The target is a DUF3304 domain-containing protein from Pseudomonadaceae.

Target sequence: MTVLPALTQRWKRLSGHQKALVHWLVLGTLVAGYFIWQSSRMPGAGLYGHNHTDRPIFSYFVNDNWGGNGGVTCCWRIEGKVLKVDWILDVTPEQIRQGLEEETLSIEIPNPPRQRTDNTLHVHFLPGNQVRVAWSDKHTSPLKKELSEFYARDQERKSE

Starting minibinder sequence: SLRRAGIAIARAVVEAVKAEASDDDDEDTLMRHQFEISEALNALLELFARAGYSEKENRAFEREINRINSEGNDFFEALIAAQ

Structure prediction before any mutation:
């Protein structure tokens, strides 16, 4: 005798109230399981781009999520041990005259540690096609002190 | 055209969210406004991408949306800096 017919016989013996209780218990378990799963996931996050290069950024993406050309975008699930960062370096009219062309770049970097309160991934584009990232719950990047020389170069470019 | 309509909607979203802002808002509230703008603008990018335009037209639309998003961010970053 298979297990399925035996379970069908037990189901048929239940009263209407007992069947209703079984349905509610099954549904309640599934609903509870769903909420437990959802609460274990990291929340969505924004991307905040910081361009420290002399080229404008047309667009960038982190794990195929749109970051725009700098500033803030939202809201993304940015998960996994590795981040794929794609960015497109644009050209100014002067750079076109110099013979520069648009460049499409891609890199994979480790996803740094994230606290549940971290709502923003700061993405820093550096000369030499380097990318640095950090999680934060603040508008100011955690990397600002470490990258202070690049912030100083940014100010010099703007003042000239 | 759909491009012009999309741009008009993008600008209207930015202005509506700016109108909700107060210089008394804390940093978290101002950042939420930036998030609201970018969610709406991303939705427009996705809709335009599905409309069957050429790659060149999609790039031009994305450039306009990126510029509008940056203008919204500049507004809210100025408010944050004034804190």
């Amino acid at each position: 005798m298979t297990v399925l017919p035996a379970l069908t016989q037990r189901w048929k013996r239940l009263s209407g109230h007992q069947k209703a209780l079984v349905h509610w218990l099954v549904l309640g378990t599934l609903v509870a399981g769903y909420f437990i799963w959802q609460s274990s996931r990291m929340p969505g996050a924004g991307l905040y781009g910081h361009n420290h290069t002399d080229r404008p950024i047309f667009s960038y993406f982190v794990n195929d999520n749109w970051g725009g050309n700098g500033g803030v975008t939202c809201c993304w699930r940015i998960e996994g041990k590795v981040l794929k960062v794609d960015w497109i370096l644009d050209v100014t009219p002067e750079q076109i005259r110099q013979g520069l062309e648009e460049e499409t770049l891609s890199i994979e970097i480790p996803n740094p540690p994230r606290q549940r309160t971290d709502n923003t991934l700061h993405v820093h584009f550096l000369p030499g096609n380097q990318v640095r990232v950090a999680w934060s719950d603040k508008h100011t990047s955690p990397l600002k002190k470490e990258l202070s020389e690049f912030y100083a170069r940014d100010q010099e470019r703007k003042s000239e | 055209s759909l491009r012009r309509a999309g741009i008009a909607i993008a600008r209207a979203v930015v202005e509506a969210v700016k109108a909700e802002a107060s210089d008394d808002d804390d940093e978290d509230t101002l950042m939420r406004h930036q998030f609201e703008i970018s969610e709406a603008l991303n939705a427009l990018l996705e809709l335009f991408a599905r409309a069957g335009y050429s790659e060149k037209e999609n790039r031009a639309f994305e450039r306009e949306i990126n510029r509008i998003n940056s203008e919204g961010n500049d507004f809210f970053e100025a408010l944050i800096a004034a804190q």

All structures and binding effects described here are computed, not measured.

The first trial is N66→Y, in the binder's third helix, where the asparagine hydrogen-bonds to target S59, W66 and the F58 backbone. With this swap applied, predicted binding is greatly enhanced, and the variant becomes the current lead. The tyrosine gives up those bonds and rests against target W66. The binder also shifts, bringing its E27 to target T140 and its D28 to target K138, so the gain may reflect the new pose as well as aromatic packing.

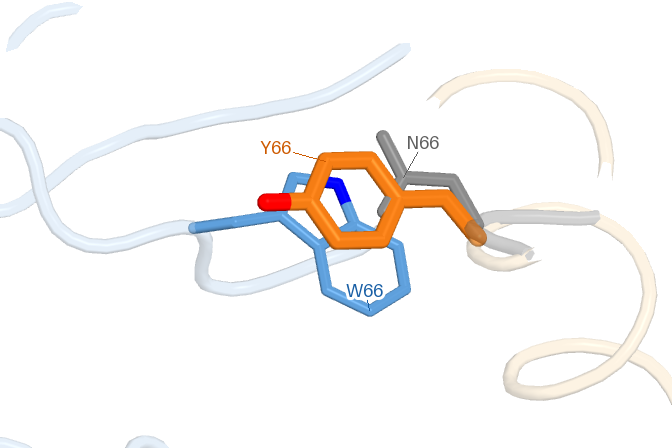
N66→Y beside target W66, with the old binder laid onto the new pose, the old side chain gray, the new one orange and target residues blue. Only one of the repeated predictions is pictured each time, with dashes for its possible hydrogen bonds; a bond that most other predictions lack is treated as absent in the text.

Trial 2 makes Q34→F/Y66→L/E77→I. Binder Q34 bonds to the target's V72 backbone, Y66 lies against target W66, and E77 bonds to target Y48 and H139. According to the structural model, these swaps sharply decrease binding. No reliable pose emerges. Hydrophobic side chains cannot replace the hydrogen bonds, which may matter, but no single swap can be blamed.

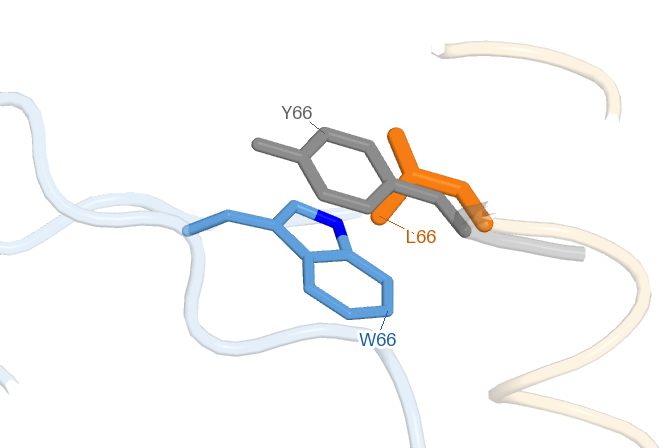
Y66→L near target W66, with the variant laid onto the earlier design's pose.

Trial 3 is D28→E/F35→E/I80→L. Binder D28 forms a salt bridge with target K138, F35 sits among target G46, V72, C74 and N119, and I80 meets target H139. This entry is a large predicted regression from the current lead. The pose is again uncertain. Putting a charge into the largely nonpolar site of F35 is a plausible cause, though that swap is not isolated.

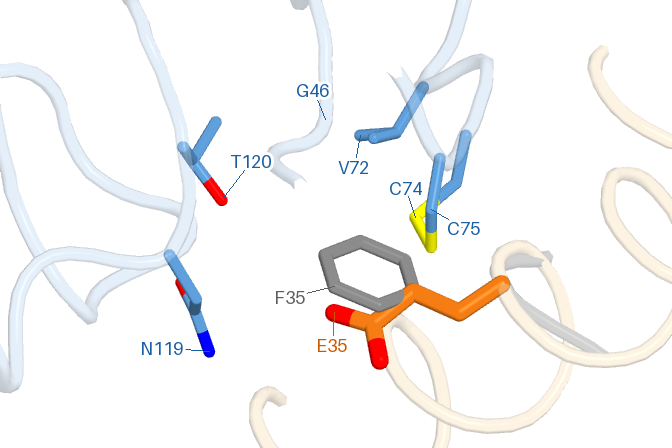
F35→E near target G46, V72, C74 and N119, with the variant laid onto the earlier design's pose.

Trial 4 makes M31→L in the binder's second helix, where methionine touches target V72, K138 and H139. All told, the variant is expected to bind much more weakly. Leucine keeps V72 and H139 but misses K138, and binder Q34 loses its bond to the target backbone. This pose may need methionine's longer, unbranched reach.

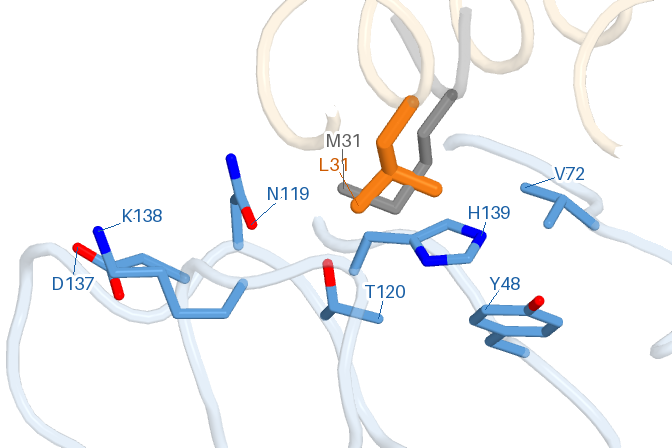
M31→L with target Y48, V72, K138 and H139.

Trial 5 combines M31→L/Q34→L/N42→W. Binder M31 and Q34 both contact target V72, while N42 bonds to the target's C74 backbone and leans on its W76. The computed outcome, compared with the current lead, is a heavy loss. The new tryptophan touches target W66 and W76, and L34 stays on target V72, but L31 retains only target H139. The backbone bonds from positions 34 and 42 disappear, as does the salt bridge to target K138, so the extra aromatic contact apparently cannot compensate.

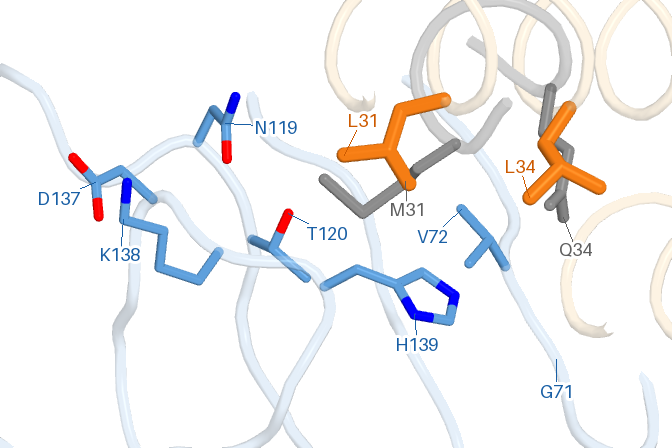
M31→L/Q34→L with target G71, V72, K138 and H139.

Trial 6 is E39→V, replacing a second-helix glutamate that lies against target C75. With this swap applied, modelled binding is greatly reduced. Valine only grazes target C74 and C75, and polar links to target K138, H139 and T140 are lost elsewhere. The shorter side chain probably falls short of the cysteines in this arrangement.

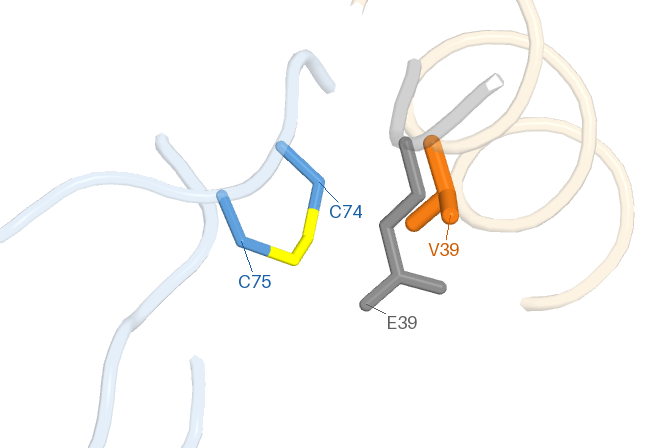
E39→V beside target C74 and C75.

Trial 7 makes F35→M, at the binder ring nestled among target G46, V72, C74 and N119. According to the structural model, the swap increases binding, and this variant becomes the current lead. Methionine keeps all those neighbors except G46. Binder E39 gains a backbone-to-backbone bond with target C74, and binder N73 reaches target G70 and G71. A flexible, still hydrophobic side chain may let the helices settle against this loop.

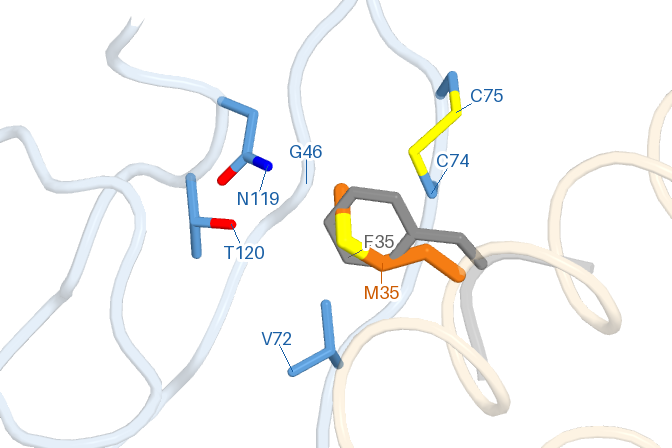
F35→M among target G46, V72, C74 and N119.

Trial 8 is H33→F, at a second-helix position with no lasting target contact. The prediction registers essentially no change from the current lead, and the swap is not kept. Phenylalanine does not engage the target either, which likely explains the indifference.

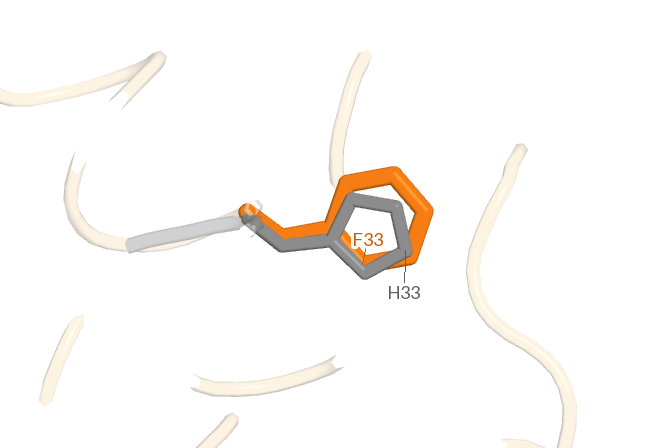
H33→F, with no target residue close enough to draw.

Trial 9 makes N42→H, where the binder's asparagine bonds to the target's C74 backbone and touches its W76. All told, the variant is predicted to bind more weakly. Histidine meets target W66 instead, and the pose moves, separating binder D28 from target K138. Asparagine's small amide seems to suit the backbone bond better than a ring does.

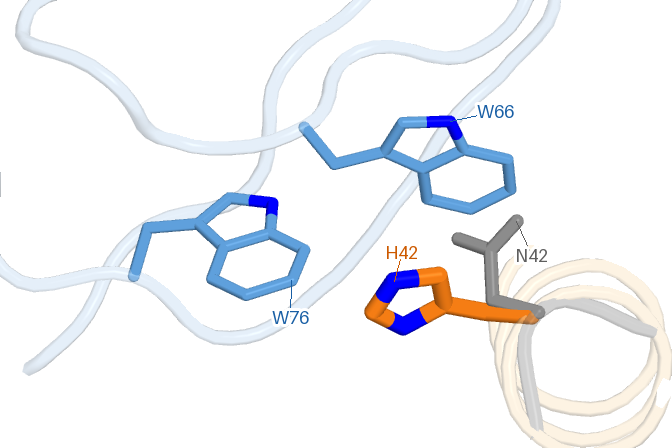
N42→H near target W66 and W76, with the old binder laid onto the new pose.

Trial 10 is M31→V/N69→S/E77→A. Binder M31 spans target V72, K138 and H139, binder N69 rests on target W66, and E77 bonds to target Y48 and H139. The modelled outcome, set against the current lead, is a large loss. Serine keeps its neighbor, but valine trades target K138 for Y48, and alanine makes no lasting contact. Losing the glutamate's bonds may contribute, although the swaps cannot be separated.

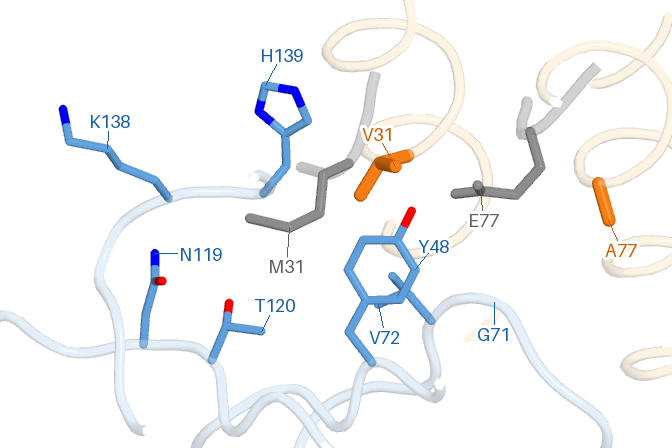
M31→V/E77→A with target Y48, V72, K138 and H139.

Trial 11 makes N69→R alone, at the binder's third-helix asparagine beside target W66. With arginine in place, expected binding is much reduced. It keeps W66 and adds target T73, while binder E39 loses its backbone bond to target C74. The larger residue may disturb the fit along that loop in this design, though the contacts hardly explain so large a drop.

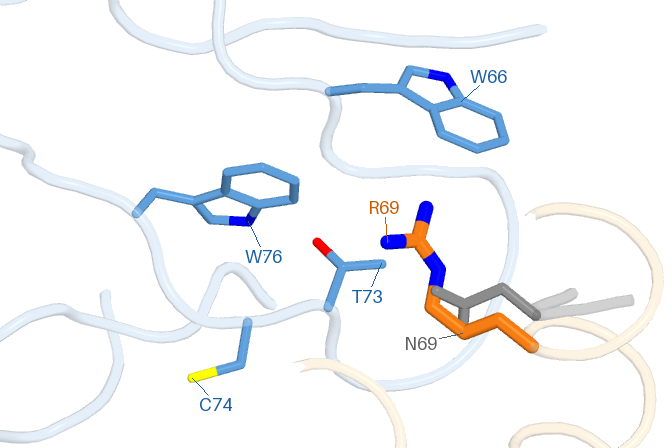
N69→R with target W66, T73, C74 and W76.

Trial 12 is E39→Y. The binder's glutamate touches target C75 and bonds through its backbone to target C74. According to the structural model, the swap decreases binding steeply. Tyrosine merely brushes C74, and the binder shifts, breaking the links from its D28 to target K138 and H139. The ring may be too bulky to seat here.

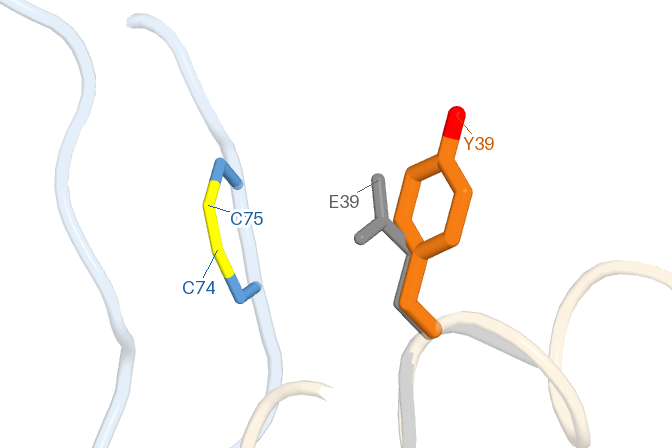
E39→Y beside target C74 and C75, with the old binder laid onto the new pose.

Trial 13 combines M31→T/Y66→N/S70→G. Binder M31 contacts target V72, K138 and H139, Y66 leans on target W66, and S70 skims target W66 and N69. This goes down as a major predicted regression from the current lead. In a shifted pose, asparagine bonds to target F58, W66 and N69, but threonine offers only a bond to target H139, and glycine has no stable contact. Lost packing and glycine's tendency to loosen helices could both contribute.

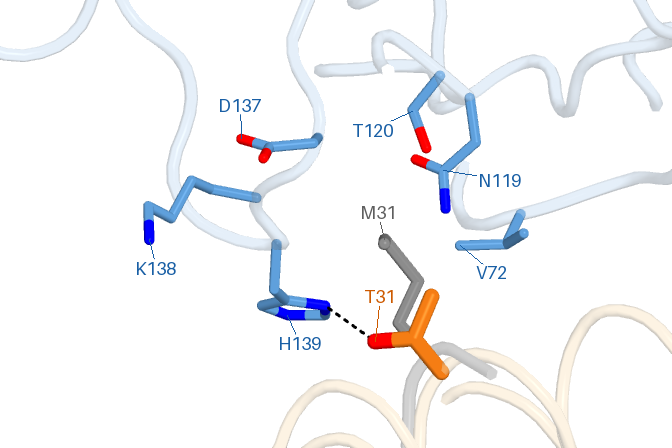
M31→T with target V72, K138 and H139.

Trial 14 repeats E39→V, now alongside binder M35, with the glutamate contacting target C74 and C75. All told, the variant is modelled to bind far more weakly. Valine scarcely reaches C74, and the pose shifts, again detaching binder D28 from target K138. Methionine at position 35 appears insufficient to accommodate valine.

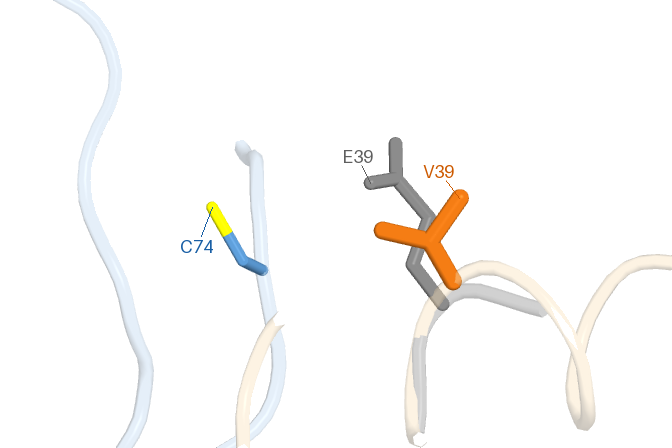
E39→V beside target C74, with the old binder laid onto the new pose.

Trial 15 makes E39→V/Y66→N/N69→R. Binder E39 sits at target C74 and C75, while binder Y66 and N69 both rest on target W66. The predicted outcome is a gain, making this variant the current lead. Valine now sits against target C74. Asparagine bonds to target S59 and the backbone of target F58 and N69. Arginine bonds to target N69 and the backbone of target G70 and V72, and lies along T73. Binder D28 releases target K138, while binder M31 picks up target Y48 and T120.

Both E39→V and N69→R fare badly alone, and Y66→N undoes an earlier gain. The swaps therefore seem to depend on one another, perhaps because removing the tyrosine lets valine and arginine settle against the loop.

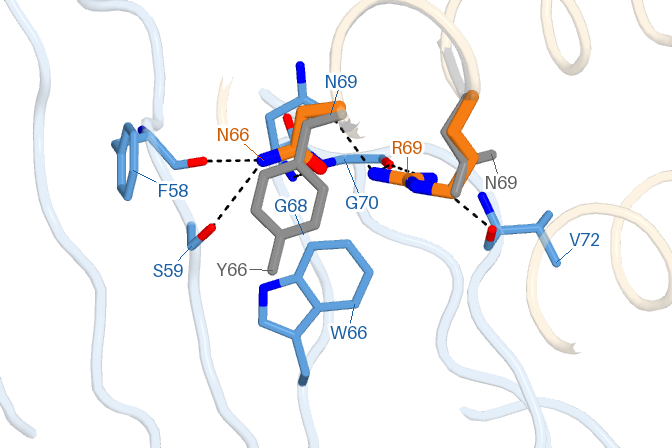
N69→R/Y66→N with target F58, S59, W66, N69, G70 and V72, with the old binder laid onto the new pose.

Trial 16 is M31→L/Q34→M/Y53→H. Binder M31 touches target Y48, T120 and H139, Q34 touches target V72, and Y53, in a binder loop, has no regular target partner. With these swaps applied, predicted binding is roughly maintained, and the current lead stands. Leucine meets target Y48 and V72, and M34 stays on V72. Leucine may be tolerable now that position 31 no longer contacts target K138, though the other swaps could be compensating.

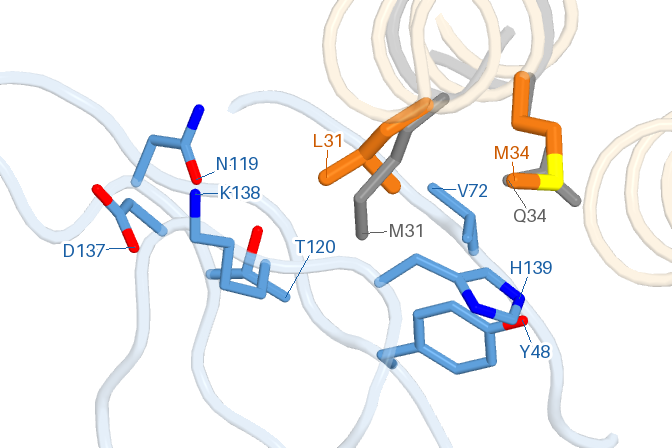
M31→L/Q34→M with target Y48, V72, T120 and H139.

Trial 17 makes R69→E, replacing the binder arginine bonded to target N69, G70 and V72. According to the structural model, binding decreases greatly. Glutamate still bonds to target N69 and touches target W66 and G68, but the G70 and V72 bonds vanish, and binder N42 loses its bond to target C74. A likely reason is that glutamate is shorter and cannot donate hydrogen bonds to backbone carbonyls.

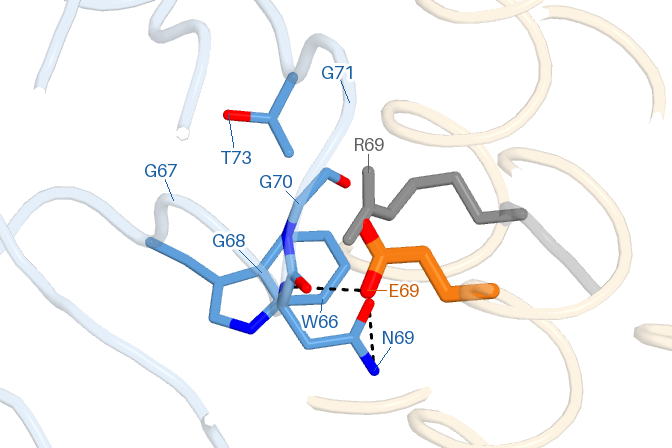
R69→E with target W66, G68, N69, G70 and T73.

The best design overall comes from trial 15. It differs from the start by F35→M/E39→V/N69→R and is predicted to bind far better.

Final sequence: SLRRAGIAIARAVVEAVKAEASDDDDEDTLMRHQMEISVALNALLELFARAGYSEKENRAFEREINRIRSEGNDFFEALIAAQ

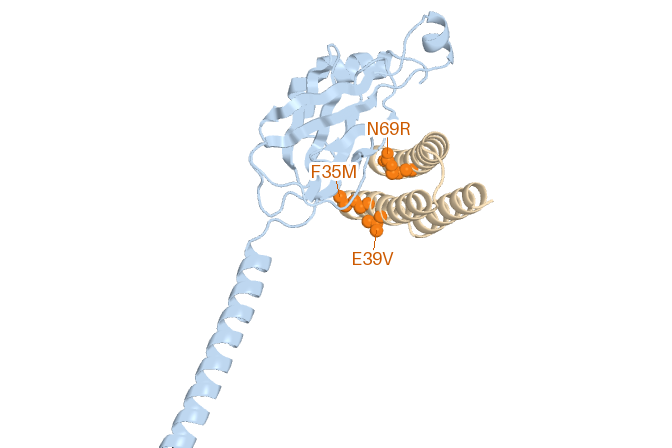
The final complex, with the target pale blue, the binder pale orange and side chains that differ from the start as orange spheres.

The predictions favor a binder that hydrogen-bonds to the backbone of the target's N69 to C74 loop, using small polar residues at binder positions 38, 42, 66 and 73 and a long donor, arginine, at 69. Beside that loop, they prefer flexible methionine over phenylalanine at binder position 35. At the edges, binder M31, E77 and I80 gather around target H139, with E77 bonding to target Y48. Binder E62 bonds to target S59 and W66, and binder R59 and R63 pair with target E102 and D90, though no trial tests these three positions.

The predictions disfavor rings at binder positions 39 and 42, glutamate at 69 and, less certainly, a charge at 35 or the loss of E77. Above all, they favor binder V39, N66 and R69 as a set. With tyrosine at 66, they instead favor keeping binder M31, E39 and N69, so the preferred side chain at each position depends on its partners.